Improving a minibinder against the quinol monooxygenase YgiN

The site on the quinol monooxygenase YgiN poses a problem of mixed chemistry. Its helices present leucine, valine and alanine among polar and charged side chains, so a binder must cover the greasy surface while leaving the polar groups with partners or access to water. All structures and binding effects described here are computed estimates that would need testing in the laboratory.

Target sequence: MSSSSQSLTAASAQGKKAQALNHGLLVTLDAKAGKQDQVATLLSNALNAAARESGTVTWYAYRITDTKFGIFDTFVDEHSRHAHLQGDIARALEQVGADVLDGAPQIQPISIVAAKI

Starting binder, 93 residues: SEEMIEFLKEIFRKGVVDPEKAVEFFREFVEKLEKGELSPSEVKFYVVVLFLGMESREQVERVGKELLEVAKGNPEALKIVEEQTERWKKRLQ

Computed backbone of the complex, before any changes:
């Protein structure tokens, strides 16, 4: 496999980021009663994992109510969105999600019509 | 488990995991596990969230070794730390 994509990547990555605002996820997480602080802590710590994902452009974890949380994130392309769904945050949820969440996360792929950063 | 939550909030609110504090609190959690005051799933949650927030393989290795030492006398805690340390080492640079 070739490794020839070195010095020109910065310009290519910038162009991809502009296009990547078309691909996103809208995620809802419902904490079990009494586990909402654990969910908030997991999401706070997941920021480091999201920051390591080169294909993840924006990532917001937010609280809707005491026990209901969400994630809104955007990606450079469909491949990067797929990789995120198999990434470290997903691995952590596989390990501990059933202990702190009331049901599985609700995950909705979305197409972003317009954005301002 | 309120002590665990307060510990996690303190560490992650600062944005940097303090390994010495993490090991210190893990010692307390293993003691509570032995007394039946924490479940294995609560200890696992702590370890998973701790490693999720780490930025390097070196950090996971260093903290993982210290957690393993604390867990030596408790088979359930030892298994959790061994599995999670190996899992998270493979995922980080």
């Amino acid at each position: 496999m070739s490794s020839s994509s070195q010095s020109l990547t910065a310009a290519s990555a910038q162009g991809k980021k502009a296009q990547a605002l078309n691909h996103g996820l809208l995620v809802t997480l419902d904490a079990k009663a009494g586990k909402q602080d654990q969910v908030a802590t997991l999401l706070s710590n997941a920021l480091n994992a999201a920051a390591r994902e080169s294909g993840t452009v924006t990532w917001y974890a937010y609280r809707i109510t005491d026990t209901k949380f969400g994630i809104f994130d955007t990606f450079v392309d469909e491949h990067s969105r797929h990789a995120h769904l198999q990434g470290d945050i997903a691995r952590a949820l596989e390990q501990v999600g059933a202990d702190v969440l009331d049901g599985a996360p609700q995950i909705q792929p979305i197409s972003i019509v317009a954005a301002k950063i | 488990s309120e002590e665990m939550i307060e510990f996690l909030k303190e560490i992650f609110r600062k944005g940097v995991v303090d390994p010495e504090k993490a090991v210190e609190f893990f010692r307390e959690f293993v003691e509570k596990l032995e007394k039946g005051e924490l479940s294995p799933s609560e200890v696992k949650f702590y370890v998973v969230v701790l490693f999720l927030g780490m930025e390097s393989r070196e950090q996971v290795e260093r903290v993982g070794k210290e957690l393993l030492e604390v867990a030596k006398g408790n088979p359930e805690a030892l298994k959790i730390v061994e599995e999670q340390t190996e899992r998270w080492k493979k995922r980080l640079q």

At the start, the binder's helix 3 lays Phe45, Val48, Val49 and Leu52 across the site, flanked by helices 1 and 5. Each round alters the binder and is compared with the current lead, the best design so far.

Round 1 makes L8R/E42K. The binder's Leu8, in helix 1, rests on target Thr41, while its Glu42, in helix 3, only grazes target Lys35. Predicted binding after these changes is about the same, and the starting design remains the lead. Arg8 just brushes target Thr41 and Lys42 finds no lasting partner, which suggests that neither original contact is critical at this stage.

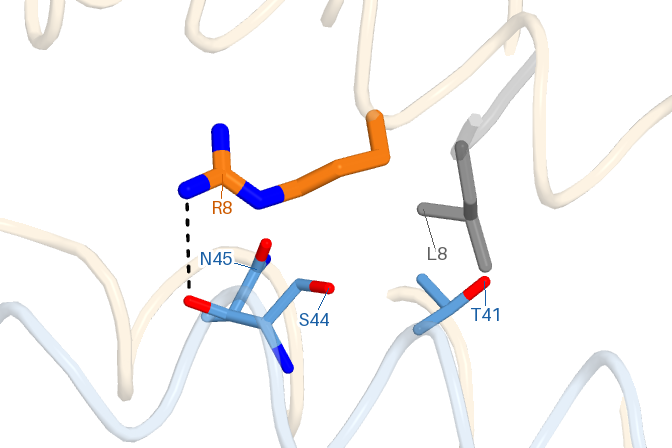
L8R beside target Thr41, Ser44 and Asn45, with the old side chain gray, the new one orange and target residues blue. Each close-up shows one of several predicted models, with close polar atoms joined by dashes; the text goes by what most predictions agree on, which may be fewer bonds.

Round 2 tries L8T/L92D, again replacing Leu8, along with the loop residue Leu92, which lies against target Arg52. Computed affinity is essentially unchanged, so the lead stands. Thr8 loses its contact and Asp92 skims target Arg91, while binder Trp88 gains packing on that arginine. Small losses and gains may cancel.

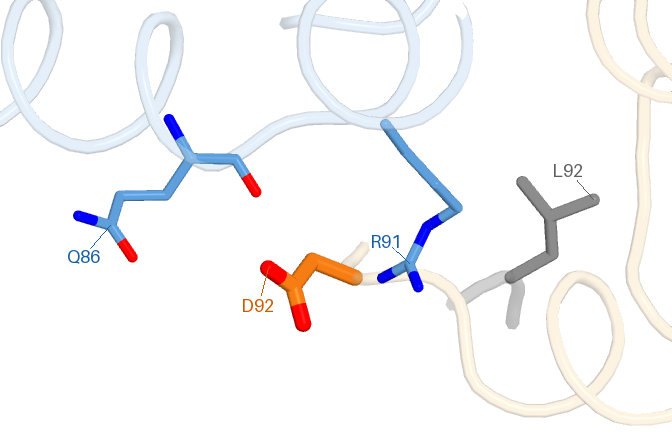
L92D near target Gln86 and Arg91, with the old binder laid onto the new pose.

Round 3 brings I5V/R87Y. Ile5, in helix 1, touches target Asp37 and Gln38, and Arg87, in helix 5, leans on target Gln95. Under this variant, interaction with the target is predicted to be favoured, and it becomes the current lead. Val5 has no stable contact, but Tyr87 packs against target Arg91, and binder Glu42 forms a salt bridge with target Lys35. An aromatic ring plausibly suits an arginine neighbour better than another positive charge does, though the two changes are not tested separately.

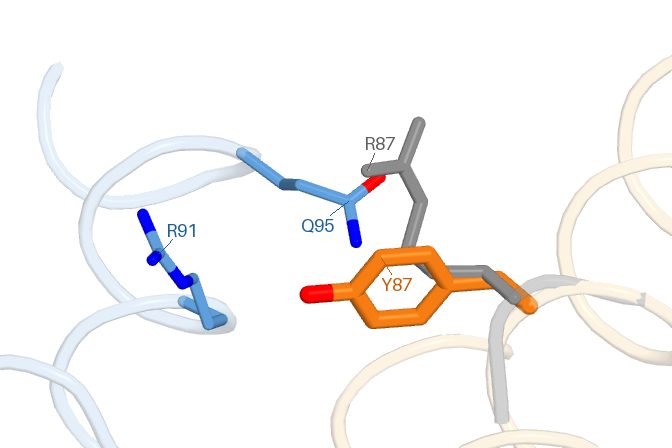
R87Y with target Arg91 and Gln95.

Round 4 combines E42Y/G53H/E55W/R91Y. In the lead, binder Glu42 pairs with target Lys35, the Gly53 backbone hydrogen-bonds to target Asn48, Glu55 grazes target Asn48 and Arg52, and binder Arg91 pairs with target Asp88. Swapping in these four is expected to leave a far weaker binder, and they are dropped. The binder docks differently, with Tyr42 on target Val96, Trp55 on target His82, Tyr91 on target Arg81 and His53 unengaged. Losing the salt bridges while adding bulky rings probably undoes the original fit.

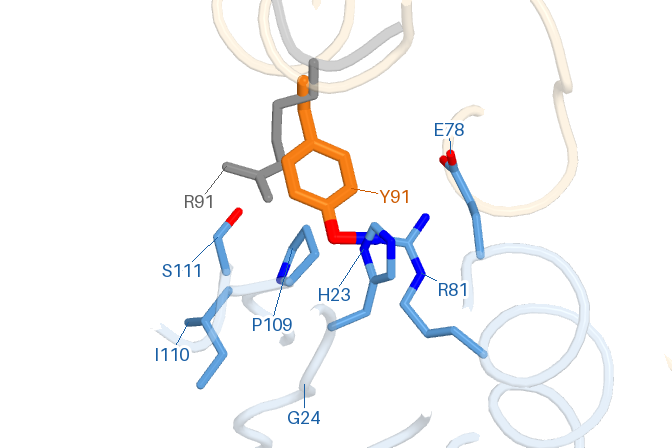
R91Y near target Arg81 and Pro109, with the old binder laid onto the new pose.

Round 5 tests F12I/L52I. Phe12, in helix 1, lightly touches target Thr41 and Ser44, whereas Leu52 sits among target Ala46, Ala49, Asp88 and Ala92. In this variant, the modelled association is weaker than in the current lead, which is kept. Ile12 meets target Ala40 and Thr41. Ile52 keeps target Ala46 and Ala49 and adds Asn45 and Ile89, but loses Asp88 and Ala92. Branching closer to the backbone may make isoleucine worse at spanning this patch.

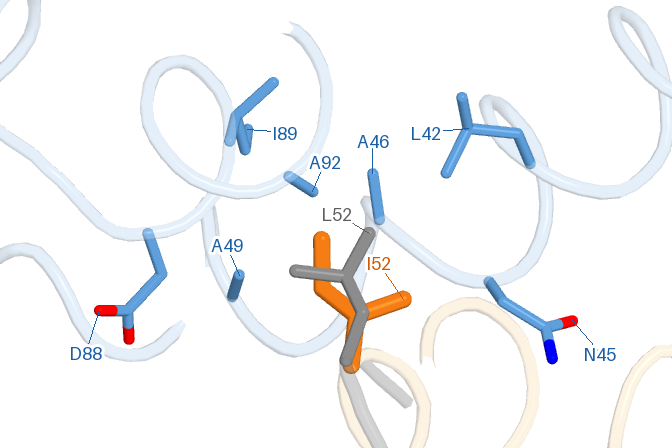
L52I among target Asn45, Ala46, Ala49, Asp88, Ile89 and Ala92.

Round 6 makes F12L/F45K, pairing another replacement of the lightly engaged Phe12 with one of Phe45, which covers target Gln38, Leu42, Val96 and Val100. Predicted binding is much weaker, and the pair is discarded. No reliable pose emerges, so new contacts cannot be read. Placing a charged lysine against such a hydrophobic patch is the likelier cause.

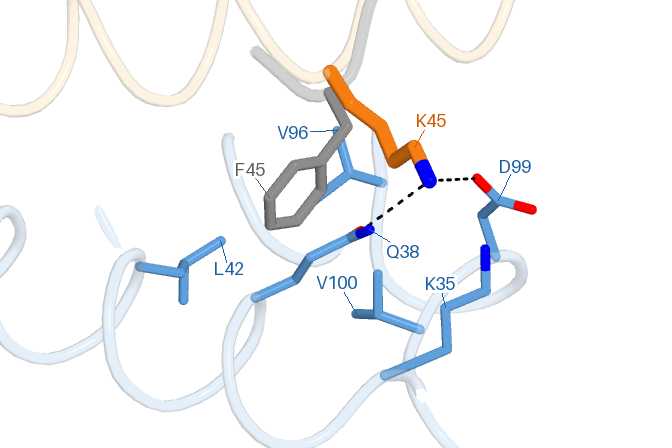
F45K with target Gln38, Leu42, Val96 and Val100.

Round 7 tries F12A/L50Y, at Phe12 again and at Leu50, a helix 3 residue that only skims target Asn45. Computed affinity for the target is reduced, so the lead stays. Ala12 makes glancing contacts, Tyr50 makes none that persist, and binder Val49 loses its backbone hydrogen bond to target Asn45. The changes may unsettle how helix 3 sits.

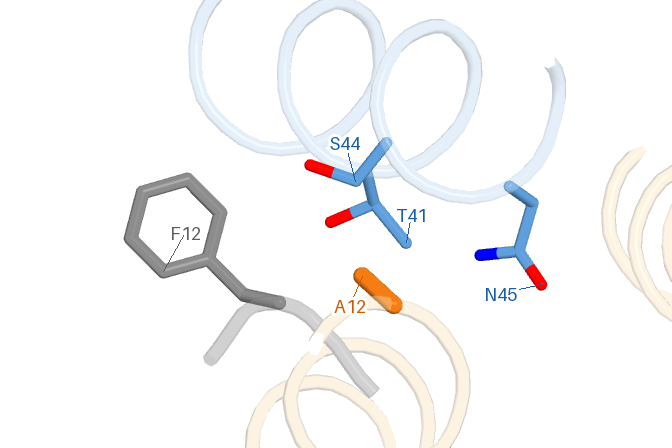
F12A beside target Thr41, Ser44 and Asn45, with the old binder laid onto the new pose.

Round 8 introduces G15A/R91E. The loop residue Gly15 brushes target Ser44 and Asn45, and binder Arg91 makes its salt bridge with target Asp88. Under this variant, interaction is predicted to be strongly disfavoured, and neither change is kept. Ala15 has no regular contact, and Glu91 pairs with target Arg91 instead. The new bridge may be a poor substitute for the old, or the loop may need glycine's flexibility.

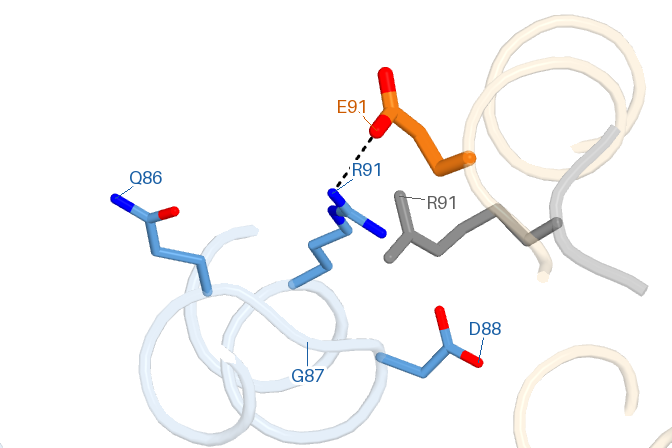
R91E with target Asp88 and Arg91.

Round 9 makes V49T/W88Y. Val49 contacts target Thr41, Leu42 and Asn45, with a backbone hydrogen bond to the last, and Trp88, in helix 5, rests on target Asp88 and Ala92. Swapping in this pair is expected to give a stronger binder, and it becomes the current lead. Thr49 preserves valine's contacts, while Tyr88 keeps only target Asp88. Binder Lys44, Val48 and Leu52 gain packing on target Val96, Gln95 and Leu42, respectively. Perhaps the smaller ring lets helix 3 settle closer, while threonine's hydroxyl suits the partly polar surroundings.

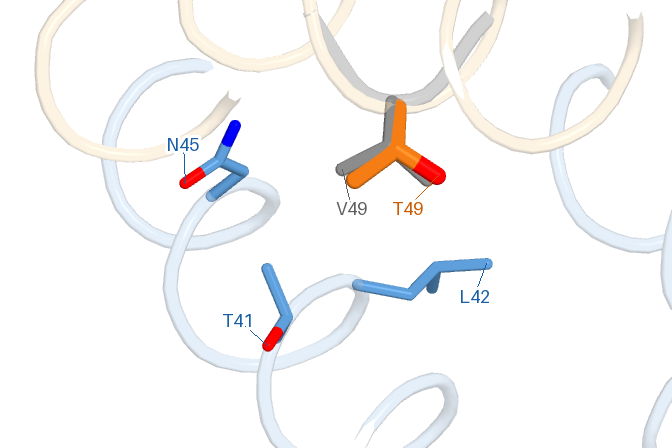
V49T against target Thr41, Leu42 and Asn45.

Round 10 tests L52K/Y88K. Leu52 now nestles among target Leu42, Asn45, Ala46, Asp88, Ile89 and Ala92, and Tyr88 lies on target Asp88. The modelled association is far weaker than in the current lead, which is retained. The binder adopts another pose, where Lys52 scarcely reaches target Asn48 and Lys88 holds nothing. Even with an aspartate nearby, shedding water from lysine probably costs too much in this largely nonpolar hollow.

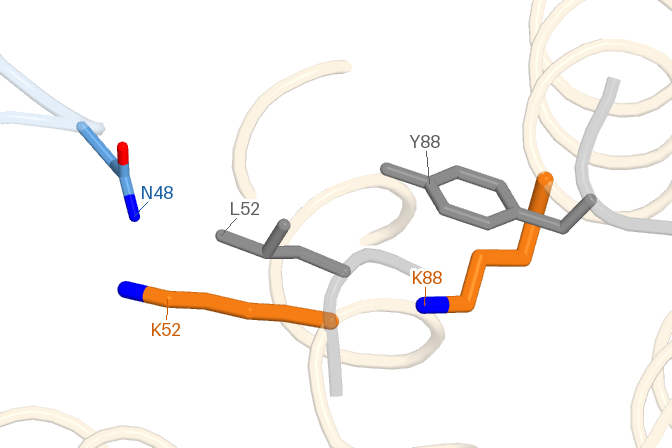
L52K/Y88K with target Asn48, the old binder laid onto the new pose.

Round 11 combines V17P/F29L/E34K/E55M. In the binder's loops, Val17 grazes target Thr41 and Asn45, and Glu55 grazes target Asn48. Phe29 and Glu34, in helix 2, have no sustained target contact. Predicted binding is stronger, and all four changes pass into the new lead. Only Met55 engages the target directly, lying on Asn48 and Arg52, while binder Val5 gains target Asp37 and Gln38 and binder Phe12 gains target Asn45. Methionine's flexible, uncharged chain may fit well along those polar side chains, though the other changes could help through the fold.

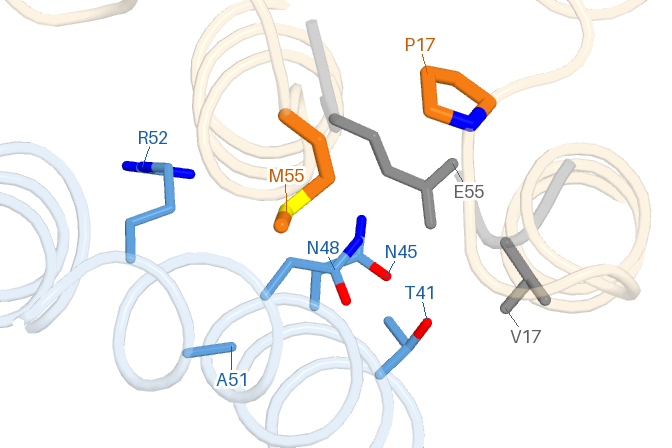
E55M and V17P with target Thr41, Asn45, Asn48 and Arg52.

Round 12 tries F12Y/Y46D. Phe12 now rests on target Asn45, and Tyr46, in helix 3, just touches target Gln38. Computed affinity is sharply reduced, and the lead is unchanged. Tyr12 still meets target Asn45, but Asp46 has no partner and the pose shifts, costing binder Val5 its packing and binder Gly15 its backbone hydrogen bond to target Asn48. Tyr46 may support the binder's structure more than its slight contact suggests, or the added hydroxyl at position 12 may fit badly.

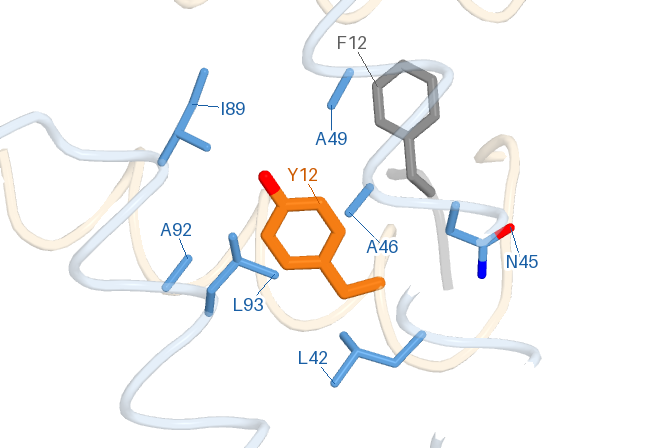
F12Y near target Leu42, Asn45 and Ala46, with the old binder laid onto the new pose.

Round 13 makes L8V/K9Y/S41A/L52F. Leu8 packs against target Thr41, Lys9 brushes that same residue, Ser41 skims target Asp99, and Leu52 fills its alanine-lined hollow. Under this variant, interaction is predicted to be heavily disfavoured, and it is set aside. The complex has no dependable pose. Phenylalanine may be too bulky at position 52, which, with the isoleucine and lysine variants, hints that both shape and hydrophobicity matter there.

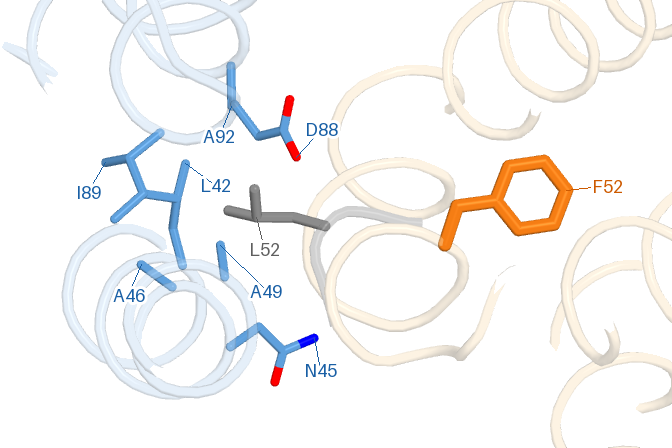
L52F among target Asn45, Ala46, Ala49, Asp88 and Ala92, with the variant laid onto the earlier design's pose.

Round 14 brings V48F/T49V/Y87N/L92F. Val48 contacts target Ala92, Gln95 and Val96, and Thr49 contacts target Thr41, Leu42 and Asn45. Tyr87 hydrogen-bonds to target Asp88 and packs on target Arg91, and Leu92 lies on target Arg52. Swapping in these four is expected to leave a much weaker binder, so the lead holds. The placement is too uncertain to give contacts. Valine served at position 49 earlier, so crowding by Phe48 or loss of the Tyr87 ring seems more likely to be responsible.

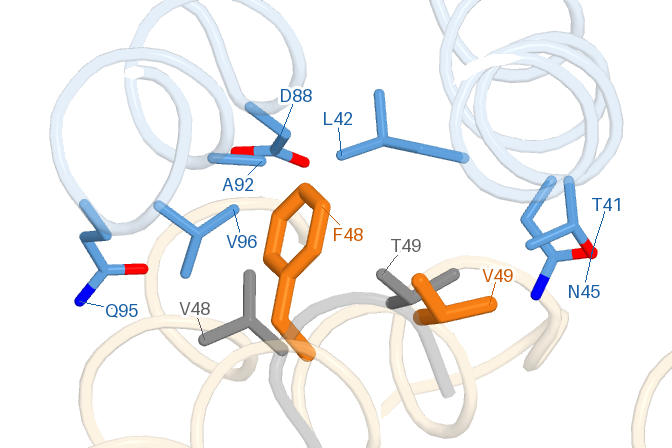
V48F/T49V with target Thr41, Leu42, Asn45, Ala92, Gln95 and Val96, the variant laid onto the earlier design's pose.

Round 15 combines L8H/K44L/Y88E/L92A. Leu8 rests on target Thr41, Lys44 grazes target Gln95 and Val96, Tyr88 covers target Asp88, and Leu92 meets target Arg52. The modelled association is much weaker than in the current lead, and the changes are dropped. His8 keeps target Thr41 and Leu44 packs on target Val96, but Ala92 loses contact and Glu88 sits close to target Asp88. Repulsion between these acids is a plausible cause, and the salt bridge from binder Glu42 disappears too.

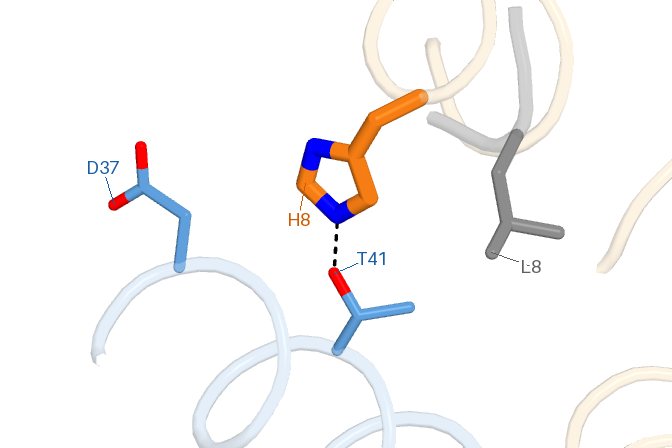
L8H beside target Asp37 and Thr41, with the old binder laid onto the new pose.

Round 16 tests L50Y/Y88E, replacing Leu50, at the fringe of target Asn45, and Tyr88, on target Asp88. Predicted binding is far weaker, and the lead is kept. Tyr50 is unengaged, and Glu88 forms a salt bridge with target Arg52 in a different pose. The acid may again be avoiding target Asp88, although L50Y also appeared in an earlier setback.

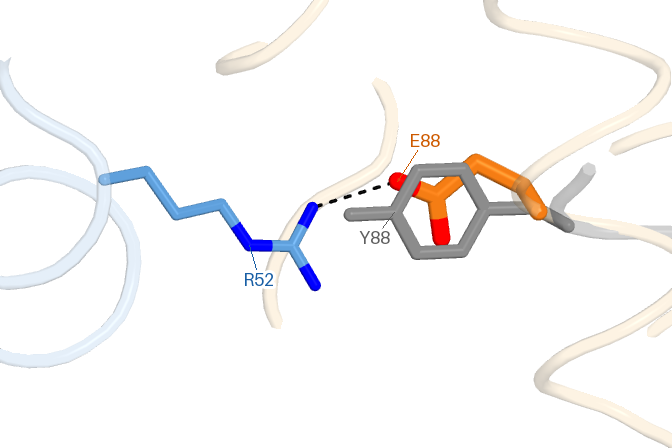
Y88E with target Arg52, the old binder laid onto the new pose.

The best design overall comes from round 11 and carries I5V/V17P/F29L/E34K/V49T/E55M/R87Y/W88Y. It is predicted to bind far better than the start, with a confidently modelled interface.

Final sequence: SEEMVEFLKEIFRKGVPDPEKAVEFFRELVEKLKKGELSPSEVKFYVVTLFLGMMSREQVERVGKELLEVAKGNPEALKIVEEQTEYYKKRLQ

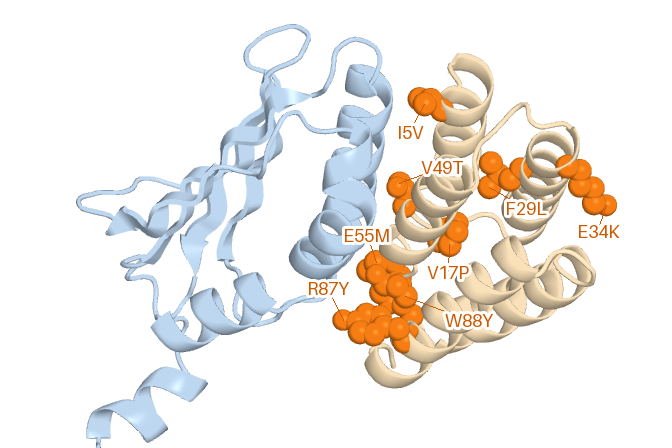
The whole final complex, with the target pale blue, the binder pale orange and side chains that differ from the start as orange spheres.

For this target, the predictions favor a closely fitted hydrophobic centre on the binder's helix 3: an aromatic Phe45 over target Leu42, Val96 and Val100, a compact Val48 by target Ala92, a small Thr49 by target Asn45, and leucine at position 52. Around it, they favor uncharged tyrosines at 87 and 88 beside target Asp88, methionine at 55 along target Asn48 and Arg52, and salt bridges from binder Glu42 to target Lys35 and from binder Arg91 to target Asp88. Phe12 is worth keeping, as are Gly15 and Gly53, whose backbones bond to target Asn48, while position 8 looks more tolerant, at least in the starting design.

The predictions argue against charge at binder positions 45 and 52, extra bulk at 48 and 52, and acids at 88 and 91. Because every round alters several residues, these preferences are inferences from combinations. They also suggest judging a new salt bridge by what it displaces, since forming one can accompany a much poorer predicted fit.